Mutating an antibody Fv against a HicA family toxin

The target is a bacterial addiction module toxin of the HicA family, whose residues are written without a prefix: MAGYLRELKRLLTEAGCEYIRPGKGDHEIWRSPISNRHFTVDSGTKSRHTANETLKQAGLPKAF

The starting Fv, with heavy (H:) and light (L:) chains each numbered sequentially, is: VH: EVQLVESGGGVVQPGGSLRLSCAASGFNFNYRAMSWIRQAPGKGLEWVSGIYLNEYLIYYRDSVKGRFTISRDNSRKTLYLQMNSLRAEDTAVYYCARLFYPYEDEPEEDYWGQGTTVTVSS VL: DIVMTQTPLSLPVTPGEPASISCRSNQDLTGESGNTYLEWYLQKPGQSPRLLIYKVSNRFSGVPDRFSGSGAGTDFTLRISRVEAEDVGVYYCMQKHNFRHTFGQGTKVDIK

Backbone model:
């Protein structure tokens, strides 16, 4: 059960973020037009805290 | 079943105001991206405004920016469009929509309301 | 705004024959990811639009395989390999980049 990952990716995509390329390990590299930065999405995003930290790196408010 | 039902359309004179509402049901409305799209008589579709992450990100087409305000009320599961300083060119059927945003694993279906008609005439 | 230009604006067709609709943007739609968020919609008379194709070439669920999309950069095409009577309506391309979506003008497909 992937917990938060699917909903996290939906929120990121709706906010205009996009997947760019694979990162190290189980990570993906995404870009946010809000923060103008690249950030990582862990394929094992199973906790609310990790999901909200990813949103923060994207320049987005907490959702979990 | 997902449903989107628009209301609040009518006939107004140029310079007038209207507030459109879209009642949503059948899905978790909170944090879902929502859009207003319009279609003038005999013309094509035109995206008007979108609201993302509740009200954190809001965007307008240039021709309505400063005149229209999109908002939402999650407790009432309702999307709004406040339209001020209306012009004849704003005459259209206005649709509320939850548009599909692709991601790798699973595409979602678009949902559109049946529309509400706004007529701006002198 | 990104401007999407469709040609033709009116396309009379004979059932069983192929049809093609062109969509051109005023800006390159290829993002850093390599993805292009270009969609095709069909609006049948008296109905809301429905999605046919997303990300240039992917058919949405339930869309017949006679519909196909292609293109890159600024130039995109929707092709119907054999038009059926149920395919009449107005076809729109739409780009979904950068929060500000834009539609093409629409192409009315009608039986001649």
């Amino acid at each position: 059960m992937a917990g938060y990952l699917r909903e996290l990716k939906r929120l990121l995509t709706e906010a205009g973020c996009e997947y760019i390329r694979p990162g190290k390990g189980d990570h993906e590299i995404w870009r946010s037009p809000i923060s103008n930065r690249h950030f990582t999405v862990d394929s094992g995003t199973k906790s609310r805290h990790t999901a909200n930290e990813t949103l923060k790196q994207a320049g987005l408010p907490k959702a979990f | 079943e997902v449903q989107l039902v628009e209301s609040g359309g009518g006939v107004v004179q140029p310079g007038g105001s209207l507030r459109l509402s879209c009642a949503a049901s059948g899905f978790n409305f909170n944090y879902r991206a929502m859009s207003w799209i319009r279609q003038a008589p005999g013309k094509g579709l035109e995206w008007v405004s979108g609201i993302y992450l509740n009200e954190y990100l809001i965007y307008y087409r240039d021709s309505v920016k400063g005149r229209f305000t999109i908002s939402r009320d999650n407790s009432r599961k309702t999307l709004y469009l406040q339209m001020n300083s209306l012009r004849a060119e704003d005459t259209a059927v206005y649709y509320c929509a939850r548009l599909f945003y692709p991601y790798e694993d699973e595409p979602e279906e678009d949902y559109w309301g049946q529309g509400t008609t706004v007529t701006v005439s002198s | 705004d990104i401007v999407m230009t469709q040609t033709p604006l009116s396309l009379p067709v004979t059932p069983g024959e192929p049809a093609s609709i062109s969509c051109r943007s005023n800006q390159d739609l290829t993002g850093e990811s390599g993805n292009t968020y270009l969609e095709w919609y069909l609006q049948k008379p008296g109905q809301s639009p429905r999605l046919l194709i997303y990300k240039v070439s992917n058919r949405f669920s339930g869309v017949p395989d006679r519909f196909s999309g292609s293109g890159a950069g600024t130039d995109f095409t929707l092709r119907i390999s054999r038009v059926e009577a149920e395919d009449v309506g107005v076809y729109y391309c739409m780009q979904k980049h950068n929060f500000r979506h834009t539609f093409g003008q629409g192409t009315k497909v009608d039986i001649k």

All structures and effects described here come from computation, and none has been measured in an experiment.

The first variant is H:E104F + L:E32D. H:E104, in CDR-H3, only grazes Y19, while L:E32, in CDR-L1, forms a salt bridge with R31 and a hydrogen bond to H38. It ranks worse than the starting design and yields no reliable pose. Aspartate keeps the charge but may be too short to reach those partners, although the phenylalanine could also be responsible.

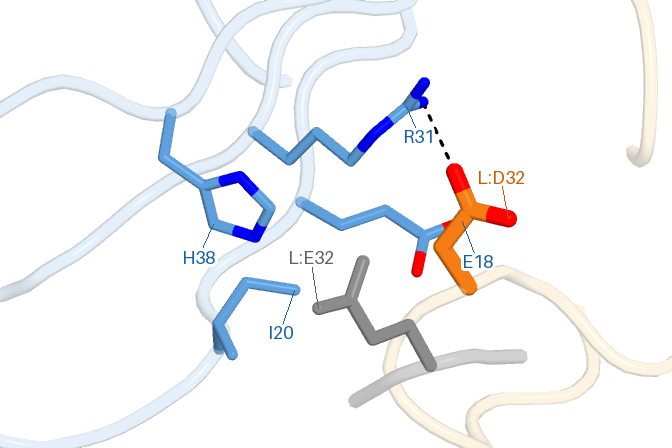
L:E32D near target R31 and H38, with the old side chain in gray, the new one in orange and the target's residues in blue. Dashes in these pictures mark polar contacts in a single prediction; only those that persist from model to model count as bonds in the text.

H:Y101M + L:E32Y changes the same glutamate along with a CDR-H3 tyrosine that lies against E14. This is predicted to destabilize the complex greatly, and again the binder cannot be placed with confidence. Losing the charge opposite R31 is one plausible cause.

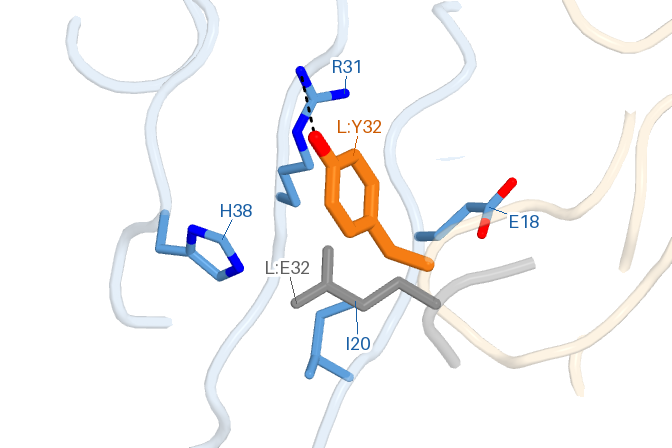
L:E32Y with target E18, I20, R31 and H38.

Next comes H:Y56F + L:Y37K. In CDR-H2, H:Y56 rests on L60 and P61 and hydrogen-bonds to the G59 backbone; in CDR-L1, L:Y37 just brushes E18. The pair ranks far better and becomes the template, the design on which further mutations are made. Phenylalanine keeps the nonpolar contacts without the hydrogen bond, and lysine settles against E18. Charge complementarity there may contribute, but the two effects cannot be separated.

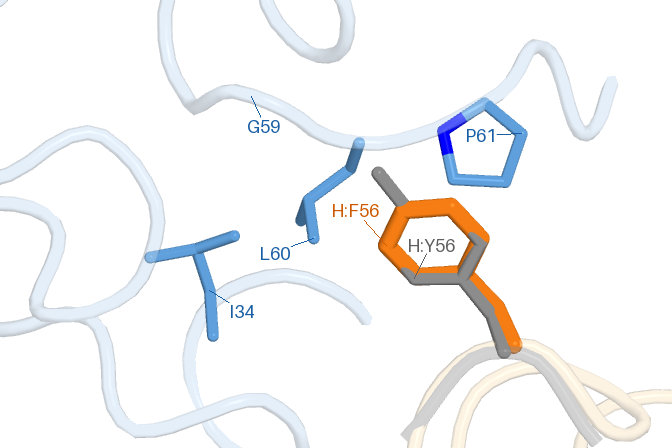
H:Y56F beside target G59, L60 and P61.

In H:E104F + L:F99Y, the glutamate being replaced now pairs with K9, though close to the like-charged E28, and L:F99 of CDR-L3 covers A15, P33 and I34. The change is expected to hurt. H:F104 touches K9 but cannot form the salt bridge, while L:Y99 hydrogen-bonds to the A15 backbone and leaves P33 and I34. Either loss could account for the result.

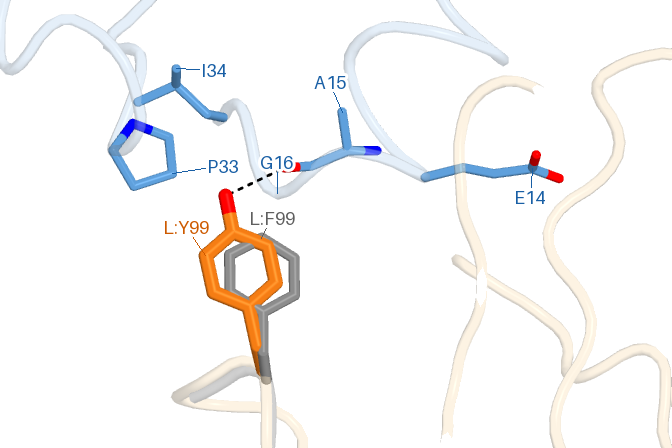
L:F99Y with target A15, P33 and I34.

H:A33T + H:Y103F alters a CDR-H1 alanine that sits against E14, bonding to it through the backbone, and a CDR-H3 tyrosine touching T13. It ranks worse. Threonine adds a hydrogen bond to E14, and phenylalanine spreads across R6, K9, R10 and T13. However, H:R32 and H:Y101 lose their contacts with E14, so the branched threonine may be crowding this spot.

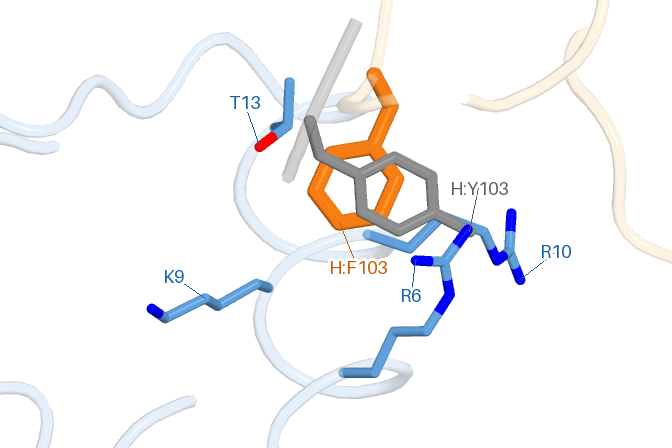
H:Y103F against target R6, K9, R10 and T13.

H:R32P + H:L53Q removes a CDR-H1 arginine that bridges to E14 and lies against the like-charged R10, plus a CDR-H2 leucine contacting A15 and L60. The variant is predicted to destabilize the complex substantially. Proline hardly reaches E14, and glutamine keeps the leucine's neighbors while bonding to the L11 backbone. Proline may distort the loop, and an amide probably suits this hydrophobic patch poorly.

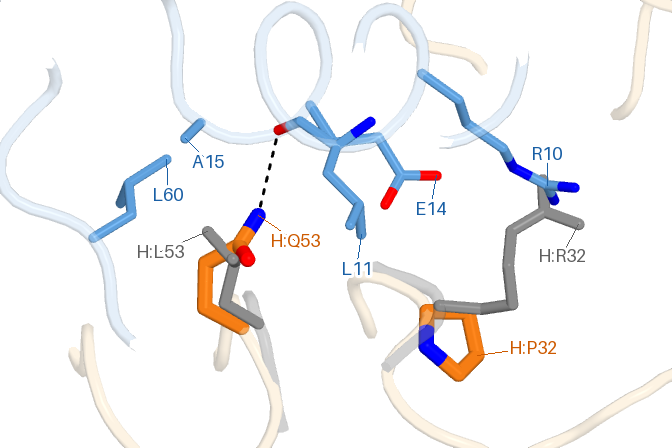
H:L53Q and H:R32P near target R10, L11, E14, A15 and L60.

With H:R32E + H:Y59I, that arginine is reversed in charge and a CDR-H2 tyrosine at the fringe of I34 is replaced. The result ranks far worse, with no dependable pose. A glutamate might complement R10, but it would also face E14, and that repulsion could dominate.

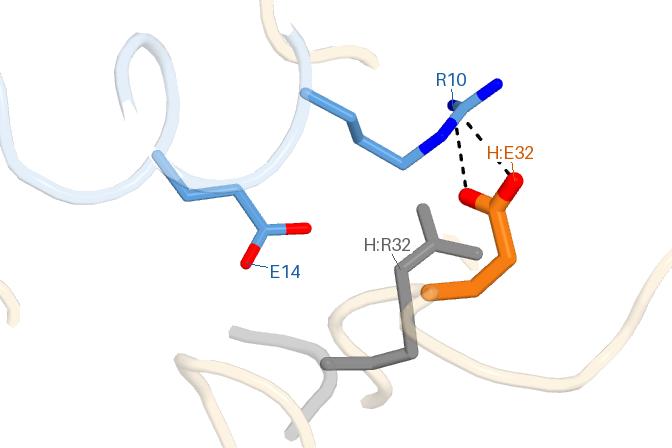
H:R32E with target R10 and E14.

H:Y31Q + L:F99Y changes the CDR-H1 ring that rests on A63 and the CDR-L3 ring over A15, P33 and I34. These mutations are expected to hurt. Glutamine hydrogen-bonds to the A63 backbone, and L:Y99 makes no lasting contact. The new polar bond seems poor compensation for the lost aromatic packing.

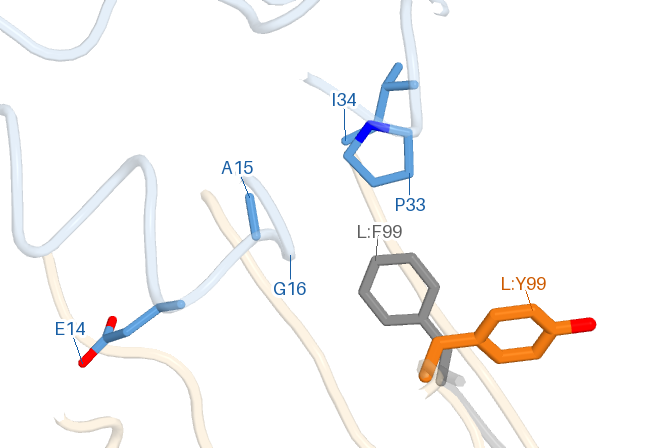
L:F99Y near target A15, G16, P33 and I34.

The variant H:F56W + H:Y103F + L:E32S + L:K37Y alters the contacts with L60 and P61, T13, R31 and H38, and E18, respectively. It ranks far worse than the template, and no trustworthy pose emerges. The cause cannot be assigned, though once more the acid facing R31 is missing.

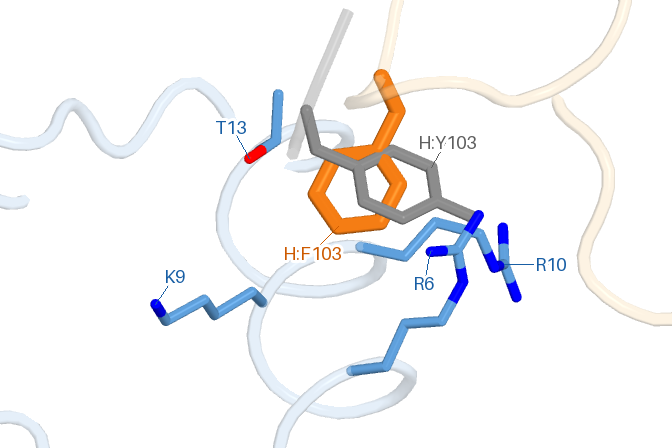
H:Y103F with target R6, K9, R10 and T13.

H:E104D + L:K37R keeps both charges, at the residues that meet K9 and E18. The ranking is essentially unchanged, so the template stays. Aspartate loses touch with the target, and arginine hydrogen-bonds to the C17 backbone. Unless the effects cancel, the salt bridge to K9 matters little.

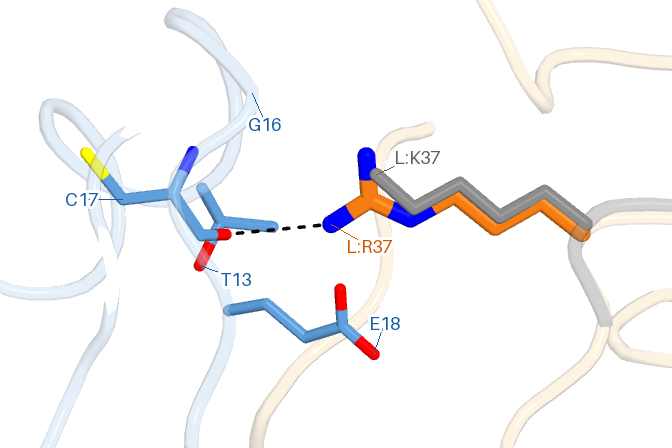
L:K37R near target C17 and E18.

H:Y103F + L:G31L pairs the mutation at T13 with one at a CDR-L1 glycine that has no stable contact. This is predicted to stabilize the complex, and both mutations enter the template. H:F103 again lies along R6, K9, R10 and T13, presumably using the nonpolar stems of these helical side chains. L:L31 only skims E18, but L:N35 gains a hydrogen bond to it, and H:E104 and H:D105 bridge to R6. The contrast with H:A33T + H:Y103F suggests that the threonine is costly, the leucine helpful, or both.

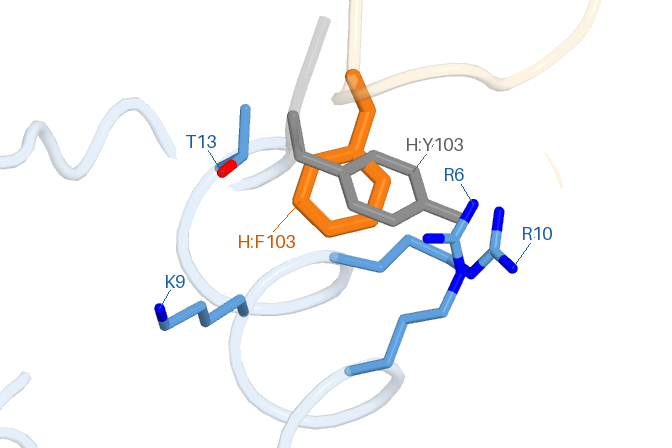
H:Y103F beside target R6, K9, R10 and T13.

H:D105A + H:E106Y + L:E32W + L:S33H replaces the CDR-H3 acids paired with R6, the glutamate at R31 and H38, and a serine hydrogen-bonded to E18. It is expected to hurt badly. Alanine makes no steady contact, tyrosine leans on R6, tryptophan covers I20, R31 and H38, and histidine shifts to I20. L:N35 also lets go of E18. Bulk appears to be no substitute for the polar bonds of CDR-L1, though the heavy-chain mutations may share the blame.

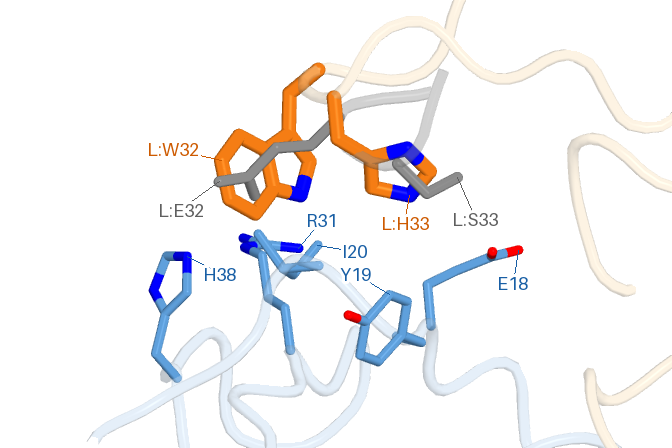
L:E32W and L:S33H with target E18, I20, R31 and H38.

In H:Y101F + H:P107T, neither original CDR-H3 residue holds a consistent contact in the current template. The variant ranks worse. Phenylalanine reaches E14, threonine stays clear of the target, and H:D105 loses R6. Removing the proline may loosen the loop, but the contacts give no clear explanation.

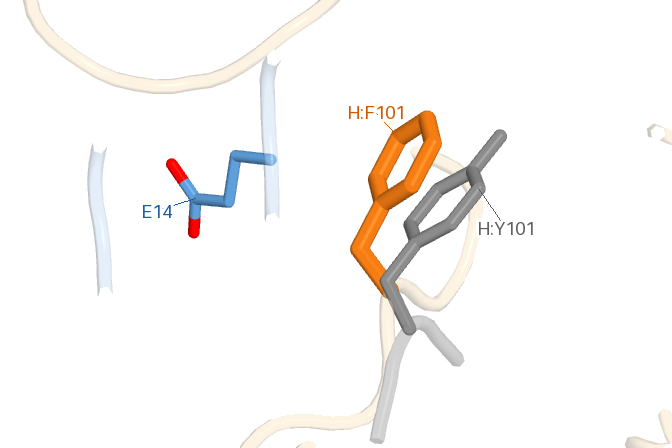
H:Y101F next to target E14.

H:L53P + H:D105E lengthens an acid paired with R6 and replaces a leucine that now contacts L11, E14, A15 and L60, with a backbone hydrogen bond to E14. The complex is predicted to be strongly destabilized. Proline keeps only a faint touch on L11, and the glutamate leaves R6. Proline has neither leucine's reach nor a backbone NH, making it the likelier culprit.

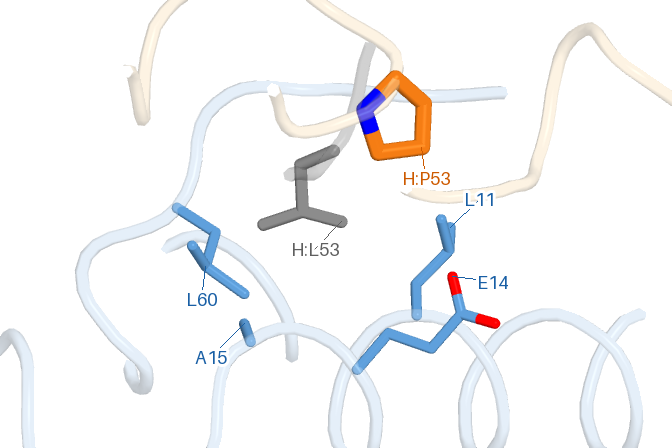
H:L53P with target L11, E14, A15 and L60.

H:L57R + L:L31Y changes a CDR-H2 leucine on A15 and I34 and the leucine at the edge of E18. This ranks far worse. Arginine retains I34 but loses A15, while tyrosine lies against E18. Placing a charge on a nonpolar patch is a likely cost, although the tyrosine is not tested alone.

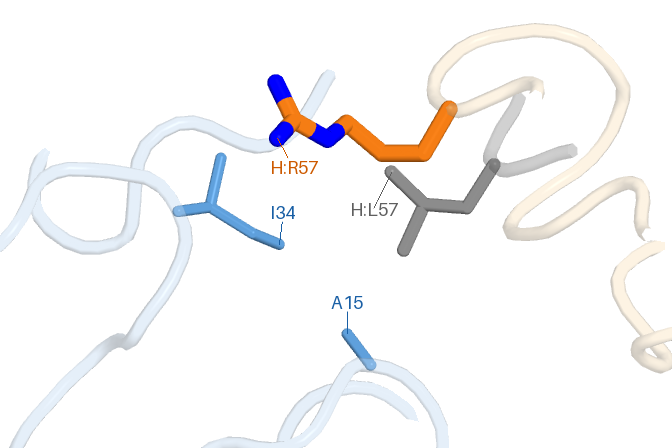
H:L57R beside target A15 and I34.

H:Y52I + H:Y101F + H:D105G + H:E106G replaces a CDR-H2 tyrosine on E14, the tyrosine without a stable contact, and both acids named, which bridge to R6. The combination is expected to help and becomes the template. Isoleucine takes over A15 from H:L53 and H:L57, phenylalanine meets E14, and the glycines scarcely touch R6. H:R32 gains a salt bridge to E7, and H:Y31 returns to A63. No single mutation can be credited, but the bridges to R6 appear dispensable.

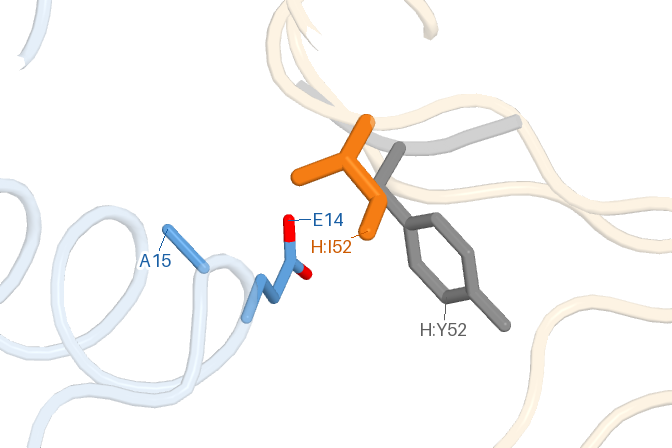
H:Y52I with target E14 and A15.

H:Y31F + H:F56Y + L:S33V + L:K37Q changes the rings on L11 and A63 and on L60 and P61, together with the serine and lysine that hold E18, the latter now by a salt bridge. It is predicted to destabilize the complex severely. H:F31 keeps only A63, and H:Y56 recovers its bond to G59. Valine turns to I20 and glutamine disengages, so the weakened hold on E18 is a reasonable suspect.

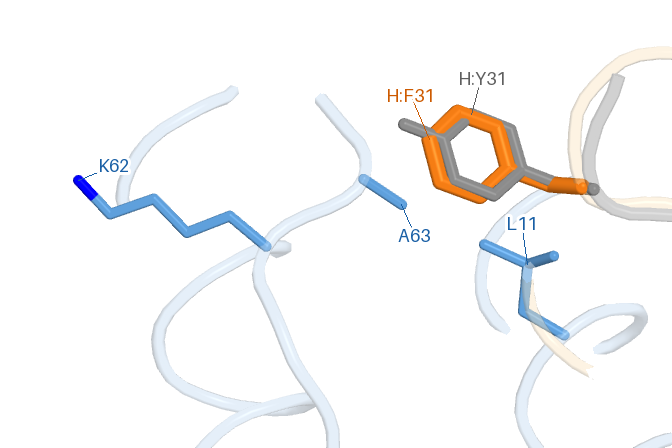
H:Y31F near target L11, K62 and A63.

H:R32I + L:F99Y replaces the arginine that bridges to E7 and E14 beside R10, and the phenylalanine on A15, G16 and I34. The variant ranks about level with the template, which is retained. Isoleucine rests on R10, and tyrosine again trades I34 for a bond to the A15 backbone. Relief of the repulsion with R10 may offset the lost salt bridges.

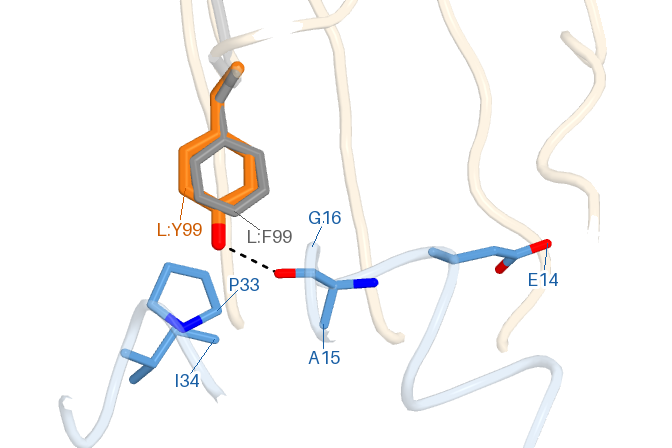
L:F99Y with target A15, G16 and I34.

The best design carries H:Y52I + H:Y56F + H:Y101F + H:Y103F + H:D105G + H:E106G + L:G31L + L:Y37K. It ranks far better than the start, and its interface is predicted with confidence. Its sequence is: VH: EVQLVESGGGVVQPGGSLRLSCAASGFNFNYRAMSWIRQAPGKGLEWVSGIILNEFLIYYRDSVKGRFTISRDNSRKTLYLQMNSLRAEDTAVYYCARLFFPFEGGPEEDYWGQGTTVTVSS VL: DIVMTQTPLSLPVTPGEPASISCRSNQDLTLESGNTKLEWYLQKPGQSPRLLIYKVSNRFSGVPDRFSGSGAGTDFTLRISRVEAEDVGVYYCMQKHNFRHTFGQGTKVDIK

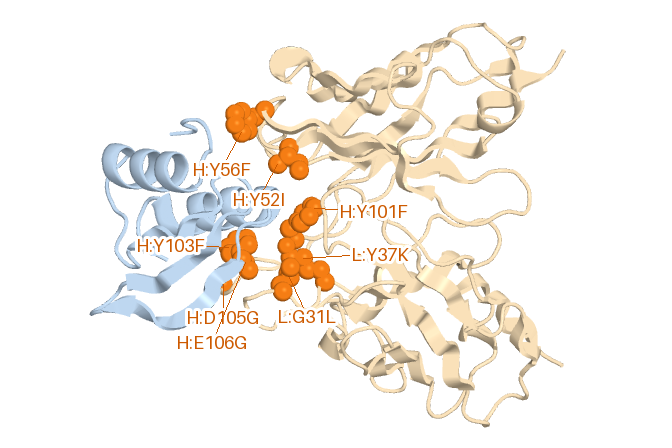
The final complex, with the target in pale blue, the binder in pale orange and side chains that differ from the start as orange spheres.

The predictions favor nonpolar side chains over the target's helix and neighboring loops: H:I52, H:L53 and H:L57 on L11, A15, I34 and L60, and phenylalanines at H:56 on L60 and P61, H:101 on E14, H:103 along R6 to T13, and L:99 on A15 and I34. H:Y31 covers L11 and A63, and the small H:A33 bonds to E14 through its backbone. At the target's strands they favor polar partners, with L:E32 facing R31 and H38, and L:S33, L:N35 and a basic residue at L:37 around E18.

Since every mutation comes with others, the warnings are inferences. The predictions disfavor replacing L:E32, removing the partners of E18, putting polar or charged groups at H:53 or H:57, proline at H:32 or H:53, and an acid at H:32. Extra hydrogen bonds to the target's backbone bring no evident gain, and salt bridges to R6 and K9 seem optional.